The starting design is an 80-residue helical minibinder that lays its third helix against a LysR-family helix-turn-helix regulatory protein from Streptomyces.

Target sequence: MLKPRHLLTLRTVVRTGSFVVAARELGYTASAISQQISALEKETGLVLFEREAHGVRATAAAHRLVDLSVPALAAMDDLDHEVHQLATGATAGCGWAVSPPPVSGSYHRRCRP

Starting binder: DDRLLDAFDRILEDMDNDPFDELYERLRRFIRAAKARGFRDDDIENFLAYFEYRQYRAGKSDEEIEDLMERLYFVVARAQ

Predicted starting complex, target first:
């Protein structure tokens, strides 16, 4: 199954033209970029990059895969935003700093961000 | 720049058969030649990352690739 993390890495390497620059932007090692792109190639059967003197060149398949990934990545962004809204709303509605515990001594559970 | 990349490829094709000291000296000379042509450390690291990516495509096992890249990164770190 295609992984959003690997698609984000692909998009970054296509944009930057460099495994090293993409690694820097994403907070990975260059080796991790190689592994993630290789995993994508294994899952898709596509060749995604060729070498150049000062970086890499994305193939037509890589450009097409980036384009095809746009709706999926947008849906993940939407999910991230909705989860963030739930976390902030849950914190606001949970009453974390609100009431003292019951006399029975149950609880200490807090709804903290 | 094609000639430089071809030289790099030949060094790596031979590395399984070459003694470590010979590999080190060939890579050291390659790095010096590349830097003389304006290549930066990032370009050299990208060559290694691309080479690693190609080993997966060639069907090498994860263990073979890990051993290979450990040797290469060690040599390159000393040569830069």
């Amino acid at each position: 199954m295609l992984k959003p993390r690997h698609l984000l890495t692909l998009r970054t390497v296509v944009r930057t033209g460099s495994f090293v620059v993409a690694a820097r932007e994403l907070g990975y090692t260059a080796s991790a970029i190689s592994q993630q792109i290789s995993a994508l190639e294994k899952e898709t059967g596509l060749v995604l990059f060729e070498r150049e003197a000062h970086g890499v060149r994305a193939t037509a398949a890589a450009h097409r895969l980036v384009d095809l990934s746009v709706p999926a990545l947008a849906a993940m962004d939407d999910l991230d935003h909705e989860v963030h809204q739930l976390a902030t709303g849950a914190t606001a509605g949970c009453g974390w700093a609100v009431s003292p515990p019951p006399v029975s001594g149950s609880y200490h559970r807090r709804c903290r961000p | 720049d094609d000639r430089l990349l071809d030289a790099f490829d030949r060094i790596l094709e031979d590395m399984d058969n070459d003694p470590f000291d010979e590999l080190y000296e060939r890579l050291r000379r390659f790095i010096r030649a590349a830097k003389a042509r304006g290549f930066r450390d990032d370009d050299i690291e990208n060559f290694l990352a691309y080479f690693e990516y190609r080993q997966y495509r060639a069907g090498k096992s994860d263990e073979e690739i890990e051993d290979l890249m450990e040797r290469l990164y060690f040599v390159v770190a000393r040569a830069q």

Along that helix, the binder's N46 hydrogen-bonds to the backbone of target F19 and G55, its Y50 lies against target E50 and R51, and its Y53 nestles among target F19, I37 and F49. From the first helix, binder D9 forms a salt bridge with target R51.

Every structure and binding verdict here comes from computation, not measurement. Each variant is compared with its parent, the best design so far.

## Variant 1: position 57

Problem: Is R to V at position 57 predicted to improve on the starting design?

Solution: Yes, it is an improvement. R57 forms a salt bridge with target E41 and hydrogen-bonds to the backbone of target F49. Valine instead rests against target S38 and E41, and binder Y53 now reaches S38 too. A compact side chain may let the helix settle more snugly. This variant becomes the parent.

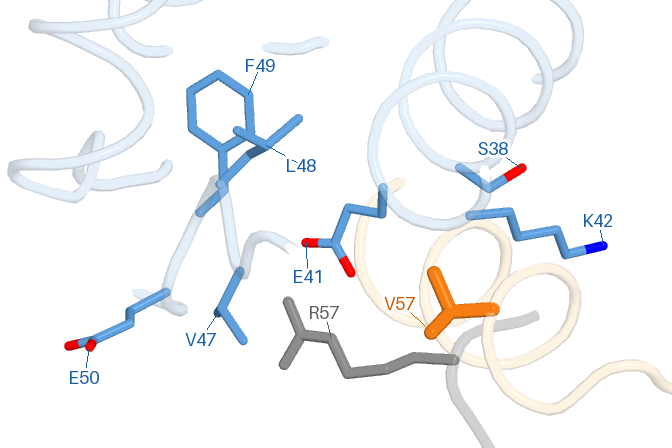
R to V at position 57 near target S38, E41 and F49, with the old side chain gray, the new one orange and target residues blue. Here and below, any dashes link polar atoms that lie close in one sampled model; a bond that most other predictions lack is treated as absent in the text.

## Variant 2: positions 9, 43, 50 and 52

Problem: What's the verdict on D to P at position 9, D to N at 43, Y to E at 50 and E to Q at 52?

Solution: Strongly unfavourable for predicted binding, with no reliable placement on the target. Proline cannot keep the salt bridge to target R51 and may distort the first helix, while glutamate would bring a like charge toward target E50. The mutations' effects cannot be separated.

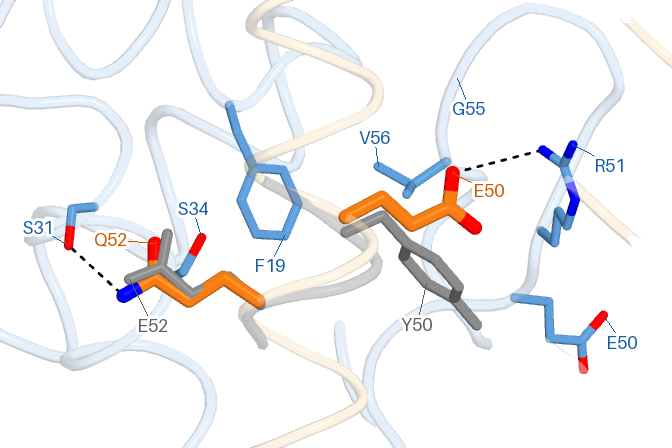
Y to E at position 50 and E to Q at 52, with target S31, S34, E50 and R51.

## Variant 3: position 45

Problem: Say we make E to N at position 45. Gain, loss or no real change?

Solution: No real change is predicted. Either side chain only grazes target V20. Binder D43 also loses its hold on target H54, which suggests that contact is dispensable. The parent stays.

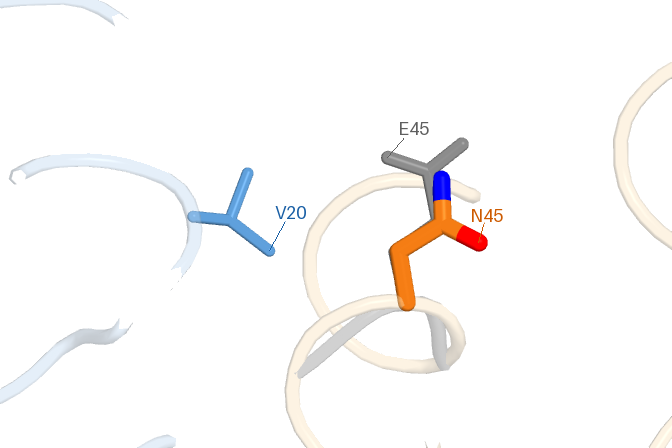
E to N at position 45, with target V20.

## Variant 4: position 66

Problem: Is E to Q at position 66 bad news for binding?

Solution: No, the prediction is neutral. From the fourth helix, E66 hydrogen-bonds to target Q35, which glutamine merely brushes. That bond seems to contribute little, and the mutation is not kept.

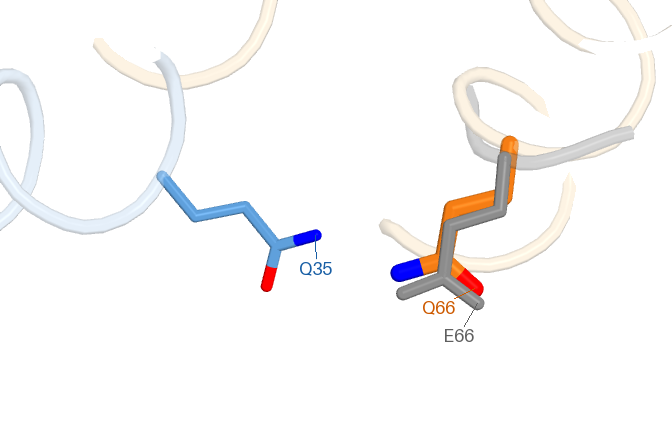
E to Q at position 66, with target Q35.

## Variant 5: position 49

Problem: Would A to S at position 49 be expected to improve on the parent?

Solution: No, it is a step backward. Both residues touch target F19 and hydrogen-bond through their backbone to target S34, but a hydroxyl may suit the greasy F19 ring poorly. Binder N46 also trades its bond to the target backbone at G55 for one at V20.

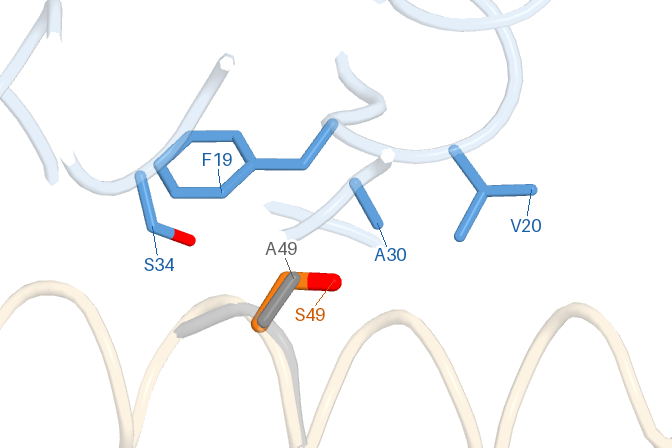
A to S at position 49, with target F19 and S34.

## Variant 6: positions 46, 53, 56 and 57

Problem: How should we judge N to L at position 46, Y to W at 53, Y to Q at 56 and V to D at 57?

Solution: Predicted binding is far weaker, and no dependable bound arrangement emerges. Leucine cannot make N46's side-chain hydrogen bonds. Tryptophan may crowd the site where Y53 bonds to target E41 and the F49 backbone, and aspartate may repel E41. Any of these could contribute.

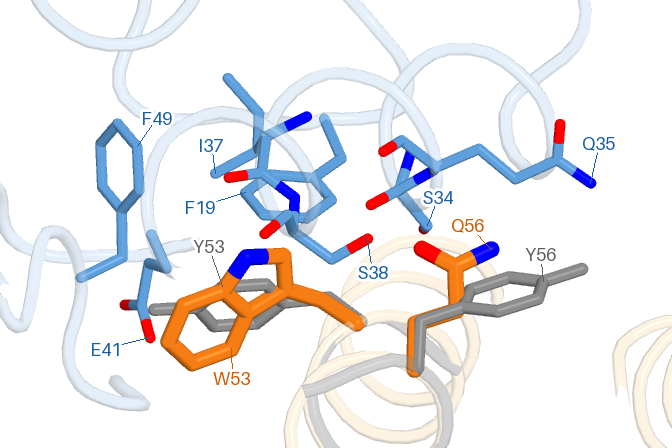
Y to W at position 53 and Y to Q at 56, overlaid on the parent's pose near target F19, Q35, E41 and F49.

## Variant 7: position 47

Problem: Suppose we introduce F to R at position 47. Does binding gain, lose or hold?

Solution: A predicted loss. F47 leans on target A53, whereas arginine lies beside target R51, where like charges probably repel. Binder D6 gains a salt bridge to R51, but binder F8 loses touch with it, and hydrogen bonds to target Q35 disappear.

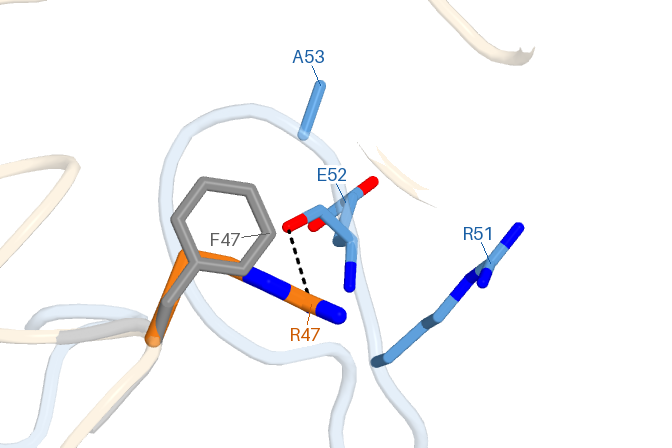
F to R at position 47, with target R51 and A53.

## Variant 8: positions 43, 47, 49 and 50

Problem: Do D to N at position 43, F to N at 47, A to I at 49 and Y to Q at 50 spell trouble?

Solution: Yes, modelled binding suffers greatly. Binder N43 lets go of target H54, and binder N47 only skims target E52 and A53. Isoleucine reaches more of the target, and glutamine bonds to the backbone of target E50, yet these additions may not repay the lost aromatic packing.

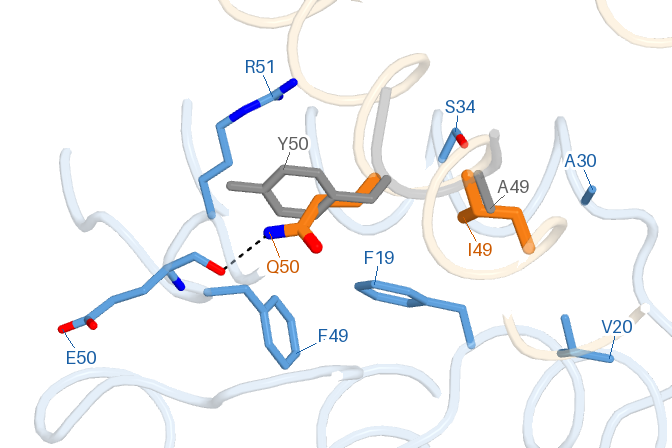
Y to Q at position 50 and A to I at 49, with target F19, V20, E50 and R51.

## Variant 9: positions 9, 46, 50 and 53

Problem: Is an improvement predicted from D to Y at position 9, N to M at 46, Y to D at 50 and Y to V at 53?

Solution: No, a large step backward, leaving the binder's placement uncertain. The mutations remove the charge paired with target R51, the amide of binder N46 and both central tyrosine rings, plausibly too much support to lose together.

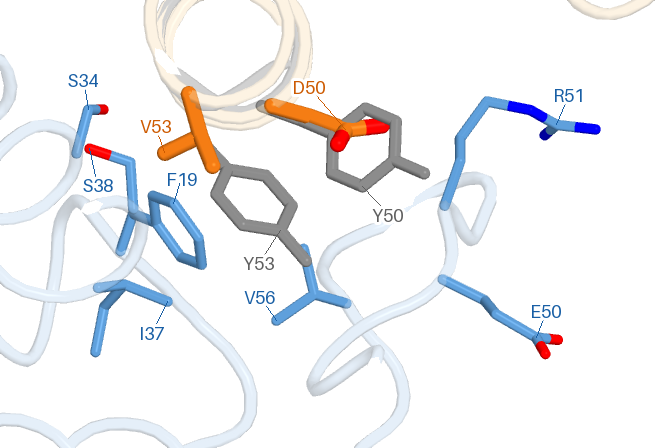
Y to V at position 53 and Y to D at 50, overlaid on the parent's pose near target F19, I37, E50 and R51.

## Variant 10: position 2

Problem: What's the verdict on D to E at position 2?

Solution: Neutral, with computed binding about the same. Neither acidic side chain makes lasting contact with the target, and the parent is retained.

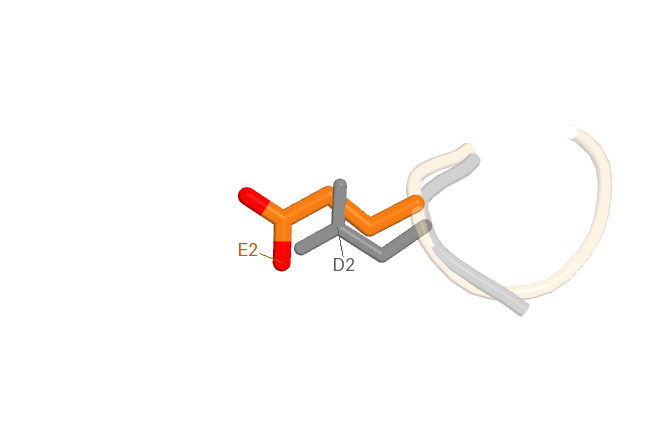
D to E at position 2, with no target residue near enough to draw.

## Variant 11: positions 2, 15, 46 and 78

Problem: Say we combine D to E at position 2, M to A at 15, N to E at 46 and R to Q at 78. Gain, loss or neither?

Solution: A predicted gain. Of these positions, only 46 steadily touches the target. Glutamate keeps the hydrogen bonds to target S18 and the F19 backbone, exchanges the G55 backbone bond for one to V20, and fits closely against these residues. Binder F39 and D43 meanwhile release target H54.

Target F19 and V20 begin a helix, where exposed backbone NH groups typically welcome a negative charge. E46 is thus a plausible cause, though no variant isolates it. All four mutations pass into the new parent.

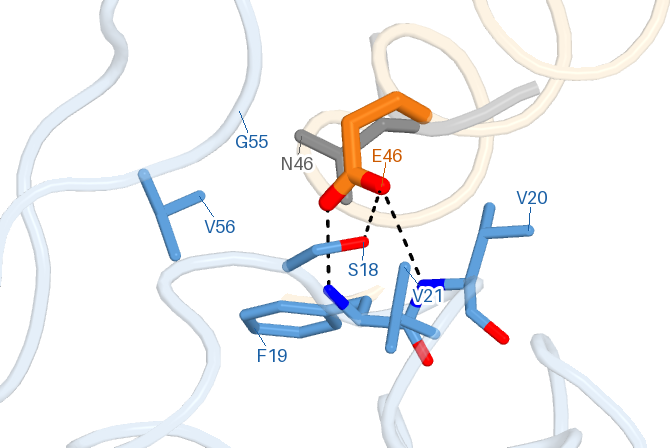
N to E at position 46, with target S18, F19, V20 and G55.

## Variant 12: positions 5, 56, 66 and 74

Problem: Are L to A at position 5, Y to R at 56, E to Q at 66 and F to A at 74 bad news?

Solution: No, the predicted news is neutral. Binder A5 gives up most of leucine's contact with target R51 and A53, but binder R56 and Q66 still engage target Q35, and position 74 lies off the interface. These sites appear tolerant. The parent stays.

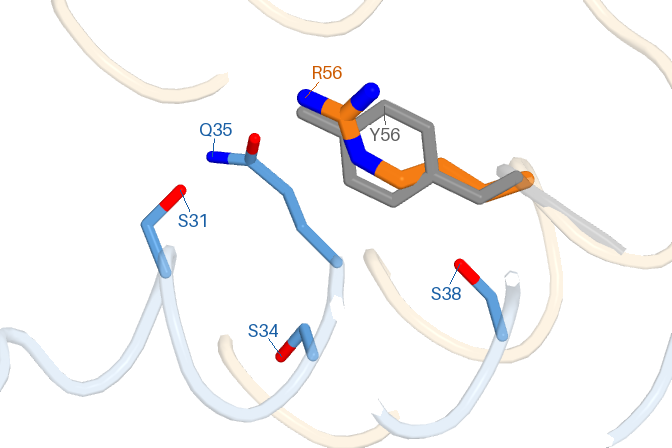
Y to R at position 56, with target Q35 and S38.

## Variant 13: positions 8, 9, 45 and 73

Problem: Should we expect F to L at position 8, D to L at 9, E to A at 45 and Y to L at 73 to beat the parent?

Solution: No, predicted binding falls sharply. Target R51 loses both the ring of binder F8 and its salt bridge with binder D9. Positions 45 and 73 have little contact to lose, so the loosened grip on R51 is the likeliest explanation, though unproven.

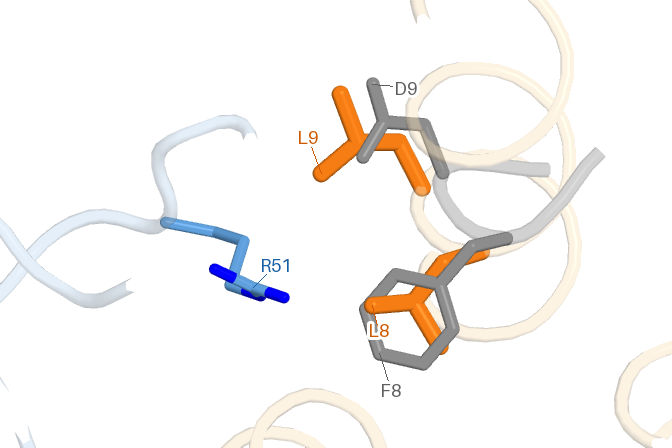
F to L at position 8 and D to L at 9, with target R51.

## Variant 14: positions 30, 46, 52 and 57

Problem: What do we make of F to Y at position 30, E to D at 46, E to I at 52 and V to R at 57?

Solution: Very unfavourable, with much weaker modelled binding. The shorter D46 keeps glutamate's hydrogen bonds but misses target G55, and isoleucine forfeits the bond to target S31. Arginine regains its salt bridge to target E41 while undoing the earlier favourable mutation. The cost may be shared.

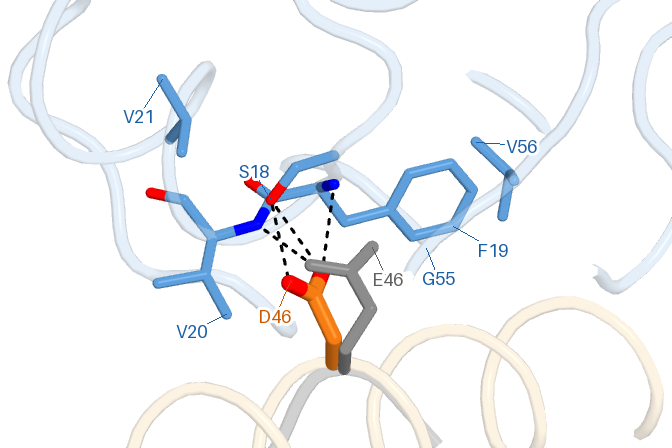
E to D at position 46, with target S18, F19, V20 and G55.

## Variant 15: position 50

Problem: Suppose we make Y to Q at position 50 alone. Gain, loss or no real change?

Solution: A large predicted loss. Tyrosine spans target E50, R51 and V56. Of these, glutamine retains only V56, though it bonds to the backbone of target G55. Binder F47 also slips off R51. The broad ring appears important, consistent with every earlier variant that replaces it.

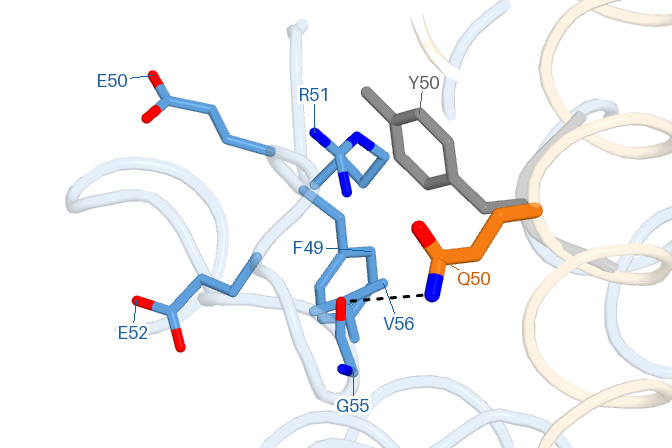
Y to Q at position 50, with target E50, R51, G55 and V56.

## Variant 16: position 46

Problem: Frankly, is E to K at position 46 bad news?

Solution: Yes, computed binding suffers badly. Lysine touches only target V20 and loses all of glutamate's hydrogen bonds. Its positive amine cannot accept them and is probably unwelcome at the start of the target helix.

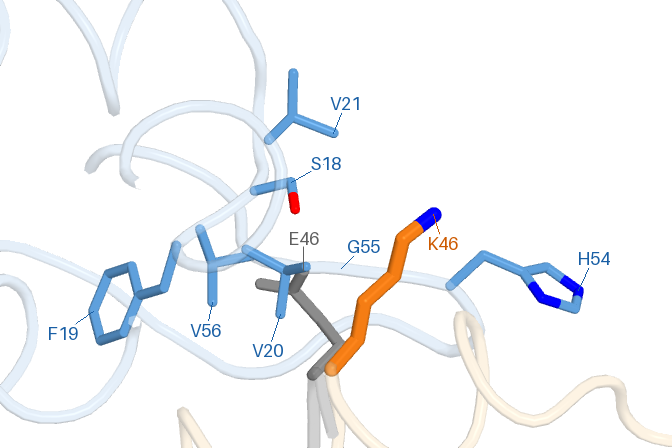
E to K at position 46, with target S18, F19 and V20.

## What the target asks of a binder

The best design is variant 11, predicted to bind far better than the start. It carries E2, A15, E46, V57 and Q78.

Final binder: DERLLDAFDRILEDADNDPFDELYERLRRFIRAAKARGFRDDDIEEFLAYFEYRQYVAGKSDEEIEDLMERLYFVVAQAQ

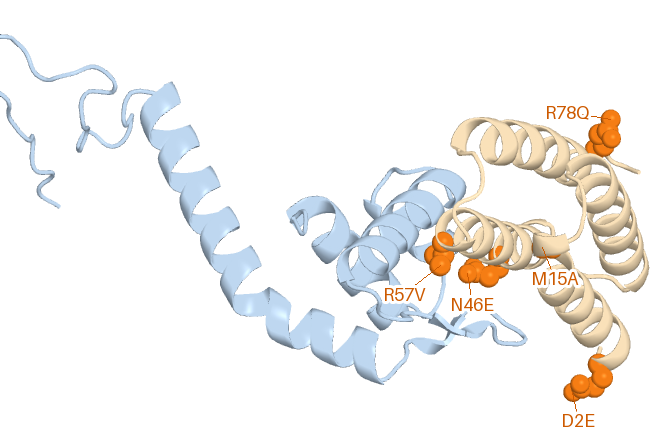
The final complex, with the target pale blue, the binder pale orange and side chains that differ from the start as orange spheres.

The predictions favor an interface carried by the binder's third helix. Position 46 suits a hydrogen-bond acceptor facing target S18, F19 and V20, with glutamate in the best design. Tyrosine at 50 covers target E50, R51 and V56. Tyrosine at 53 combines packing with hydrogen bonding, although it is only ever replaced alongside other residues. Around these, alanine is preferred to serine at 49 and valine to arginine at 57, while binder E52 bonds to target S31.

The predictions also favor surrounding target R51 with aromatic rings at binder positions 8 and 47 and an acid at 9, with the clearest evidence at 47. They disfavor positive charge at 46 or 47 and trading the ring at 50 for a smaller polar group. Binder positions 2, 5, 45, 56, 66 and 74 appear to leave more room for change.